# Interface changes in a minibinder against an L,D-TPase domain protein

The binder covered a surface of strands and loops on an L,D-TPase catalytic domain-containing protein from Cyanobacteriota, where aromatic and proline side chains lay beside polar and positively charged ones. The binder itself was a helical minibinder of 66 residues.

Target sequence: MEQRYPWQKQRLVFVTATVVSLLCGYLRPLVANPTPLITDPIVAPLRLEISLSRRQMVLYQGQTRLRTYPVAVGRPGWETPLGQFQIQEMIRDPAWKNPFNGSVIPGGHPRNPLGRRWIGFWSDGKNWIGLHGTPNPDSIGQAISHGCVRMHNRDIEELFEKVRPGMPVIVVR

Starting binder sequence: MNEMAKKFTDEQLDELFEKFLKEKYGMTYEDAVEKYAPVLGEPDEAVKRIRKEFYEFLKKEYKKLQ

Co-folded model of the target and the binder:
């Protein structure tokens, strides 16, 4: 019986089952649950998968697709890095420093190019790539950025409440 | 930080940058950001050149205020 979950090893030796069977009735009622806990969406791990060719990101829980988001990705010559990463930092209403003039645009400002949220998942010590919002939703669905992944502000605001540092971010073609 | 840039507030820098972009490049702030930024990290050579040109523009604008 091959299941999708690795939990099935059936050589479960209830070595002590004979001795403890009466006590388990009192102390472990949840073990008798007919619904396997491993199918509970809350227990299965979350991850993000970004497809550069589809310009889409999917939030998975286990094998279940919870949401699909349209995204903008890196343009040719500035491709979003492929591979397996983790969420490293999350910032609500990030401020943005203009690289041309040194001014700081406050978080939440309508002209802030990061939009409402920042979720960083890649850095080389000098540069960052992550998910962020945008004041210009027309770019969503395009390969137009300098490597970051753009989302509608509403989408990343929703996502921000569902993800945490350490969560996997997988980037594929 | 550039000494000339320190003579202006952030709001003034943004307004003057828009003026500079329109006069020198015929583009909006949004066009420039889309074409050259947002870049989170070290600026490339194009950004550095535009920054240098903008600081020269600031010098001229500052003299008008004197």

In the starting complex, binder helix 2 ran along target residues F100, N101, S103 and R111, and helix 3 reached R111, P113 and R150. The following binder loop extended toward the target's W118 and W128, and helix 4 lay over its P99 and F100.

All structures and binding outcomes described here were computed, not measured. Each trial made one change to the best design so far, called the reference.

## Trial 1: E42L

In the prediction, E42L appeared to leave affinity for the target far lower. Binder E42, in the loop before helix 4, had rested against target K126 and hydrogen-bonded through its backbone to N127. The leucine variant could not be placed reliably, so its contacts were unknown. An acidic side chain probably suited the neighbouring lysine better than a hydrocarbon did.

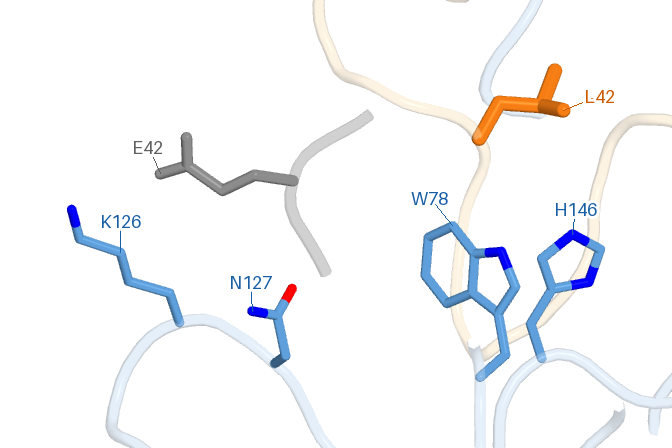
E42L laid onto the reference pose, with the old side chain in gray, the new one in orange and target W78, K126, N127 and H146 in blue. The close-ups each come from a single predicted structure, whose polar contacts are dashed; the text counts only contacts that most of the models share.

## Trial 2: E18L

The E18L form of the binder was predicted to grip the target less tightly. E18, on helix 2, had formed a salt bridge with target R111, which leucine only grazed. Binder D14 took up a salt bridge with R111 and binder Y29 met target W96, but the binder's D10 and L13 lost their hydrogen bonds to target V104 and N101, respectively. Removing the charge may have disturbed the seating of the helix.

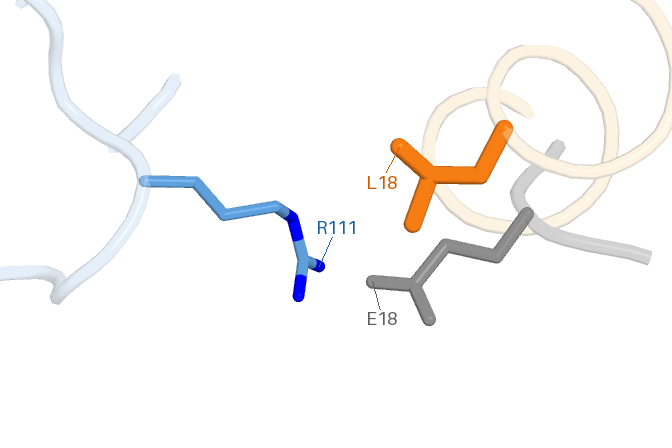
E18L beside target R111.

## Trial 3: D14V

The binder carrying D14V fell far short of the reference in predicted binding. From helix 2, D14 had hydrogen-bonded to target N101 and S103. No dependable arrangement of the complex emerged with valine. Its side chain cannot form such bonds, which plausibly accounted for the loss.

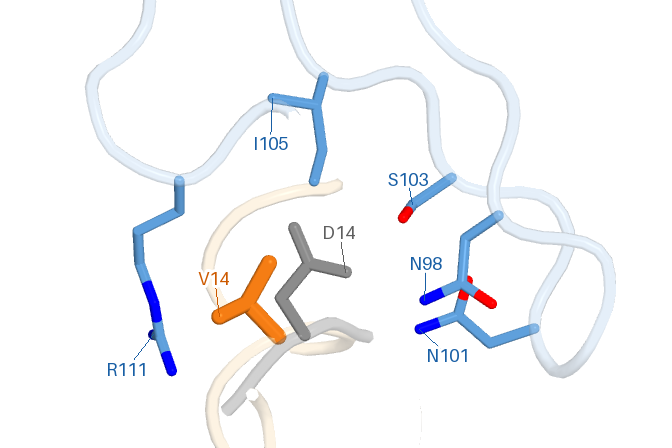
D14V overlaid on the reference pose, with target N98, N101, S103, I105 and R111.

## Trial 4: V33I

Swapping in V33I gave a stronger predicted binder. V33, on helix 3, had packed against target P113, and isoleucine kept that contact while also reaching target W96 and F100. The extra carbon probably filled space among these nonpolar rings while retaining valine's branched shape. The variant became the reference.

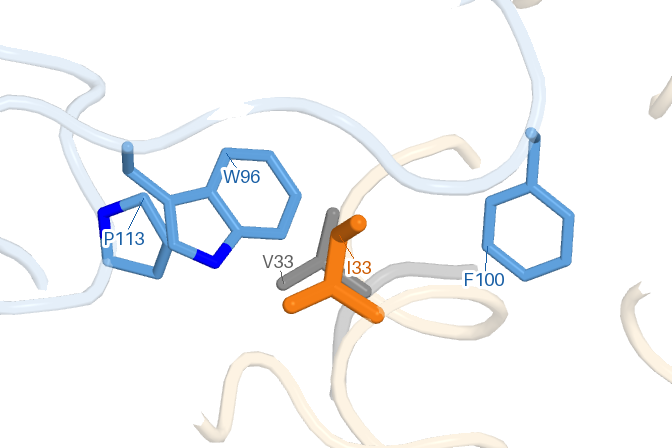
V33I among target W96, F100 and P113.

## Trial 5: E34S

For the E34S variant, the modelled interface bound worse. E34, on helix 3, had formed a salt bridge with target R150. Serine instead hydrogen-bonded to R150 and to the backbone of target I144. These neutral bonds apparently did not make up for a lost charge pair.

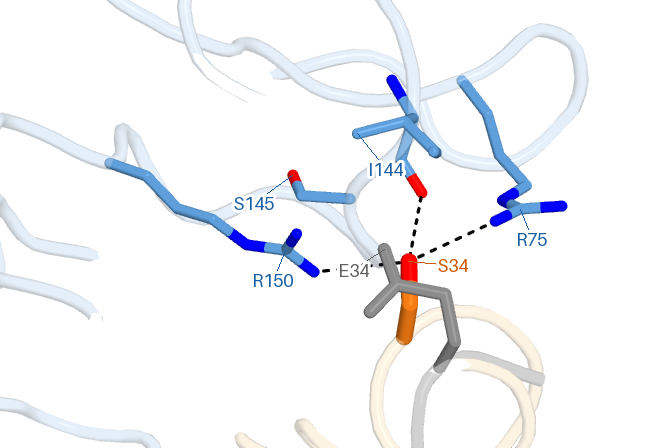
E34S with target R75, I144, S145 and R150.

## Trial 6: G41S

G41S seemed to lower the computed affinity. In the binder loop, G41 had only brushed target K126 and N127. Serine packed against N127, and binder Y29 gained a hydrogen bond to target N98. The added contacts did not explain the decline, although the loop may have needed a backbone conformation that glycine adopts more easily.

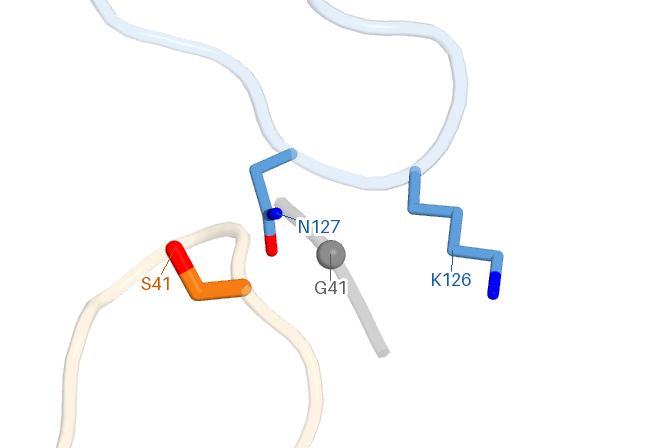
G41S next to target K126 and N127.

## Trial 7: R51F

The R51F form was expected to hold the target far less tightly. R51, on helix 4, had lain against target F100 and hydrogen-bonded to the backbone of target P99. The variant's position on the target was uncertain. Phenylalanine can pack against another ring but offers no side-chain hydrogen-bond donor, which may have been the problem.

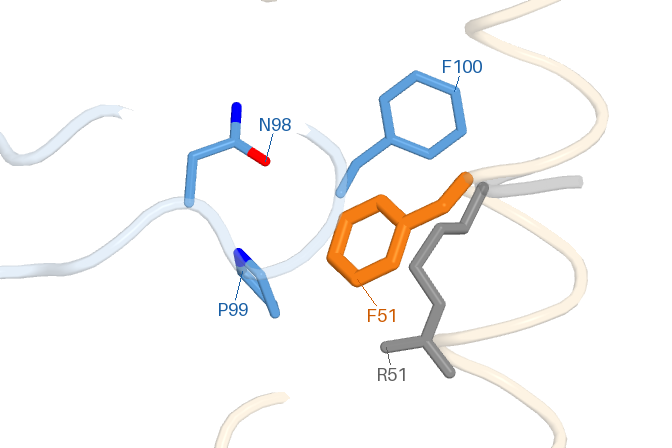
R51F superimposed on the reference pose, with target N98, P99 and F100.

## Trial 8: E18N

With E18N, the binder underperformed the reference in modelled binding by a wide margin. The salt bridge from helix 2 to target R111 disappeared, and asparagine made no persistent contact with the target. Together with E18L, this suggested that neither a nonpolar nor a neutral polar side chain could replace the negative charge.

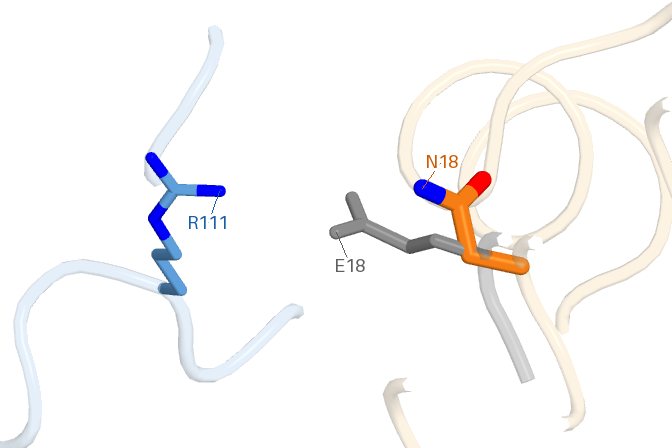
E18N with target R111.

## Trial 9: E18D

With E18D swapped in, the design ended up a stronger binder in the prediction. Aspartate kept the salt bridge from helix 2 to target R111. On binder helix 3, Y29 gained a hydrogen bond to the R111 backbone, E30 lost its salt bridge to that arginine, and E34 gained a salt bridge with target R75 and packing against target I144.

The shorter acid may have let the binder settle more favorably. Length alone was an unlikely explanation, because the similarly sized asparagine had fared badly. E18D joined V33I in the reference.

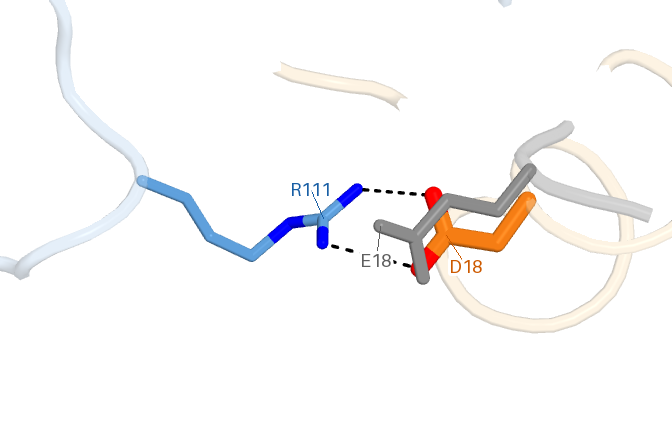
E18D alongside target R111.

## Trial 10: L40G

For the L40G variant, computed binding was about the same as for the reference. In the binder loop, L40 had packed against target W118 and shared a backbone-to-backbone hydrogen bond with target W128. Glycine kept the bond but lost the packing, while binder V39 gained contact with target H132. Either the leucine side chain contributed little or the new contact offset its loss. The reference retained L40.

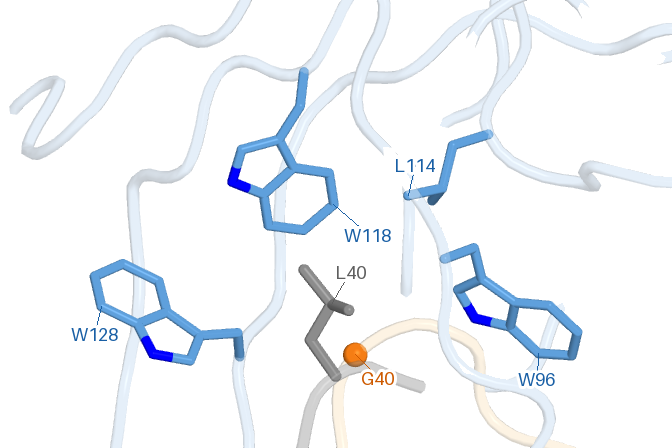
L40G with target W96, L114, W118 and W128.

## Trial 11: I50M

I50M appeared to leave predicted affinity lower. Both isoleucine and methionine at this helix 4 position lay against target F100, so the contacts offered no explanation. The more flexible methionine may have been costlier to hold in place.

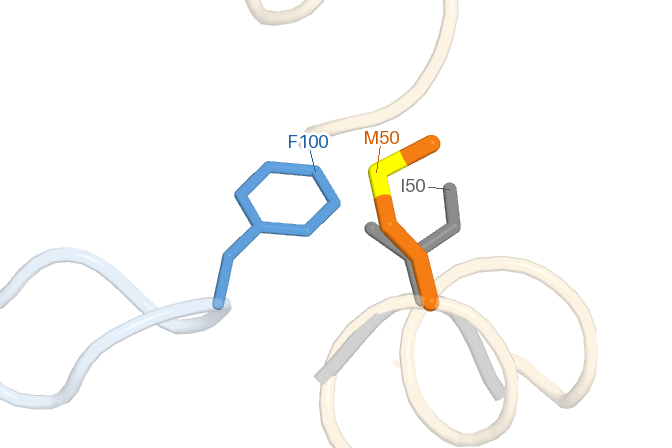
I50M beside target F100.

## Trial 12: K35D

The K35D form was computed to grip the target far less tightly. K35, late in helix 3, had hydrogen-bonded through its backbone to target H146, and no trustworthy placement was found for the variant. A backbone bond does not itself require lysine, so the cause was unclear. Charge reversal beside binder E34 was one possibility.

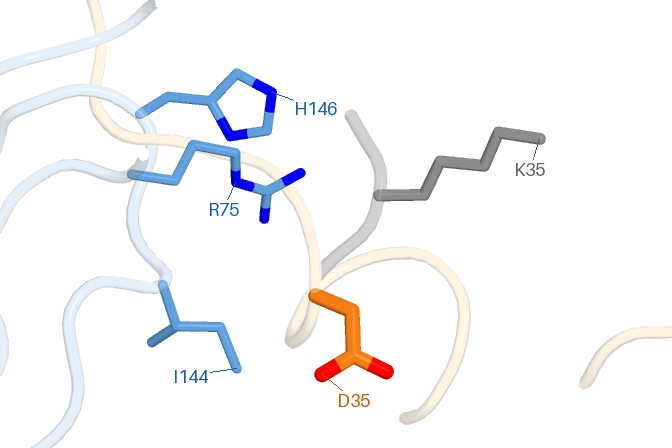
K35D laid onto the reference pose, with target R75, I144 and H146.

## Trial 13: K35S

Carrying K35S, the binder fell well below the reference in predicted binding. Its position on the target was unresolved, as was the fate of the backbone bond to target H146. Because neutral serine also caused a large loss, charge reversal alone could not explain this helix 3 position. Lysine's length, positive charge or preference for helices may have supported the local structure.

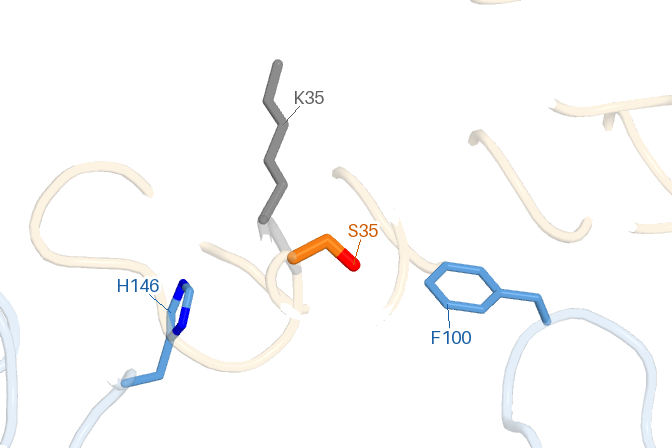
K35S overlaid on the reference pose, with target F100 and H146.

## Trial 14: L13F

Introducing L13F produced a weaker predicted binder. L13, on helix 2, had both packed against target N101 and hydrogen-bonded to it through the binder backbone; phenylalanine kept only the packing. Binder Y55 gained contacts with N101, but binder D14 lost its hydrogen bond to that residue, and binder D10 lost its hold on target S103 and V104. The bulkier ring probably shifted helix 2 away from the target strand.

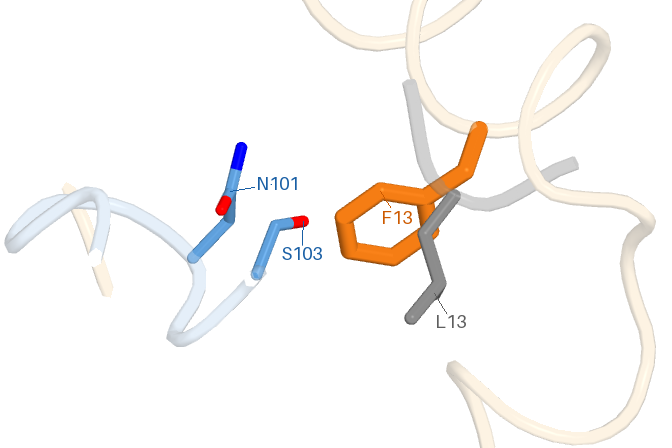
L13F with target N101 and S103.

## Trial 15: V39P

For the V39P variant, the interface was predicted to bind better. In the binder loop, V39 had made only glancing contact with target H146. Proline packed against target C148 and formed a backbone hydrogen bond to target W96, although binder E34 no longer rested on target I144. Directly after binder P38, another proline may have stiffened the loop in a shape that fitted this surface. The change was carried into the reference.

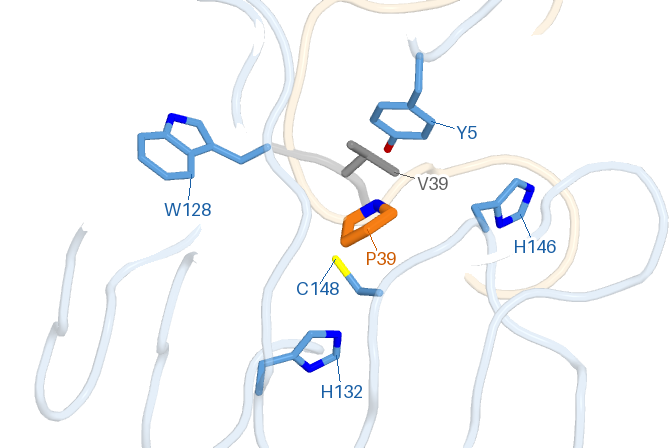
V39P with target Y5, W128, H132, H146 and C148.

## Trial 16: F17W

F17W seemed to reduce modelled affinity. On helix 2, tryptophan touched target F100 and N101 just as phenylalanine had. However, the binder's L13, D14 and I33 lost their packing against target S103, R111 and F100, respectively. The larger ring likely crowded its neighbours without reaching a new partner.

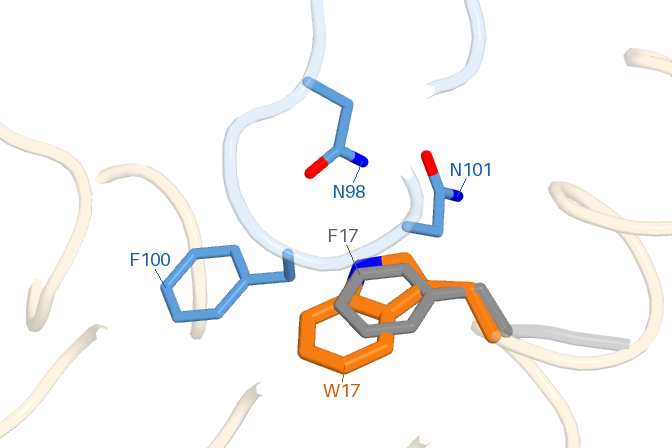
F17W with target N98, F100 and N101.

## The final design: E18D/V33I/V39P

The best design overall carried E18D/V33I/V39P. It was predicted to bind far better than the starting design, and its interface was modelled with confidence.

Final binder sequence: MNEMAKKFTDEQLDELFDKFLKEKYGMTYEDAIEKYAPPLGEPDEAVKRIRKEFYEFLKKEYKKLQ

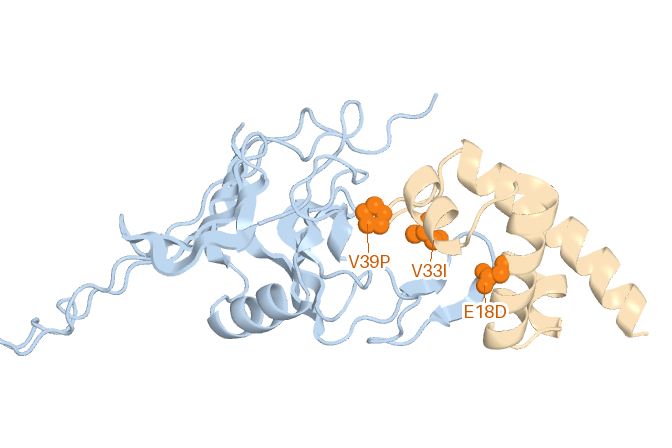
The whole final complex, with the target in pale blue, the binder in pale orange and the E18D/V33I/V39P side chains as orange spheres.

## What the predictions favored

The predictions favored closely fitted nonpolar packing around target F100, supplied by binder F17, I33, Y36, A37, V47 and I50, with R51 alongside. Isoleucine at binder position 33 also spanned target W96 and P113. Extra bulk was not a general benefit, since L13F and F17W each cost neighbouring contacts, and methionine was less suitable than isoleucine at position 50.

Around this patch, they favored acidic binder side chains facing basic or polar target groups: D14 toward N101 and S103, D18 toward R111, E34 toward R75 and R150, and E42 toward K126. Every neutral replacement tried at these positions lowered predicted binding, and aspartate was preferred to glutamate at position 18.

In the binder loop, they favored proline at 39, against target C148, and glycine over serine at 41, whereas the L40 side chain could be removed with little effect. The changes most clearly to avoid were D14V, E18N, K35D, K35S, E42L and R51F, each of which replaced a charged binder residue and caused a large predicted loss of binding.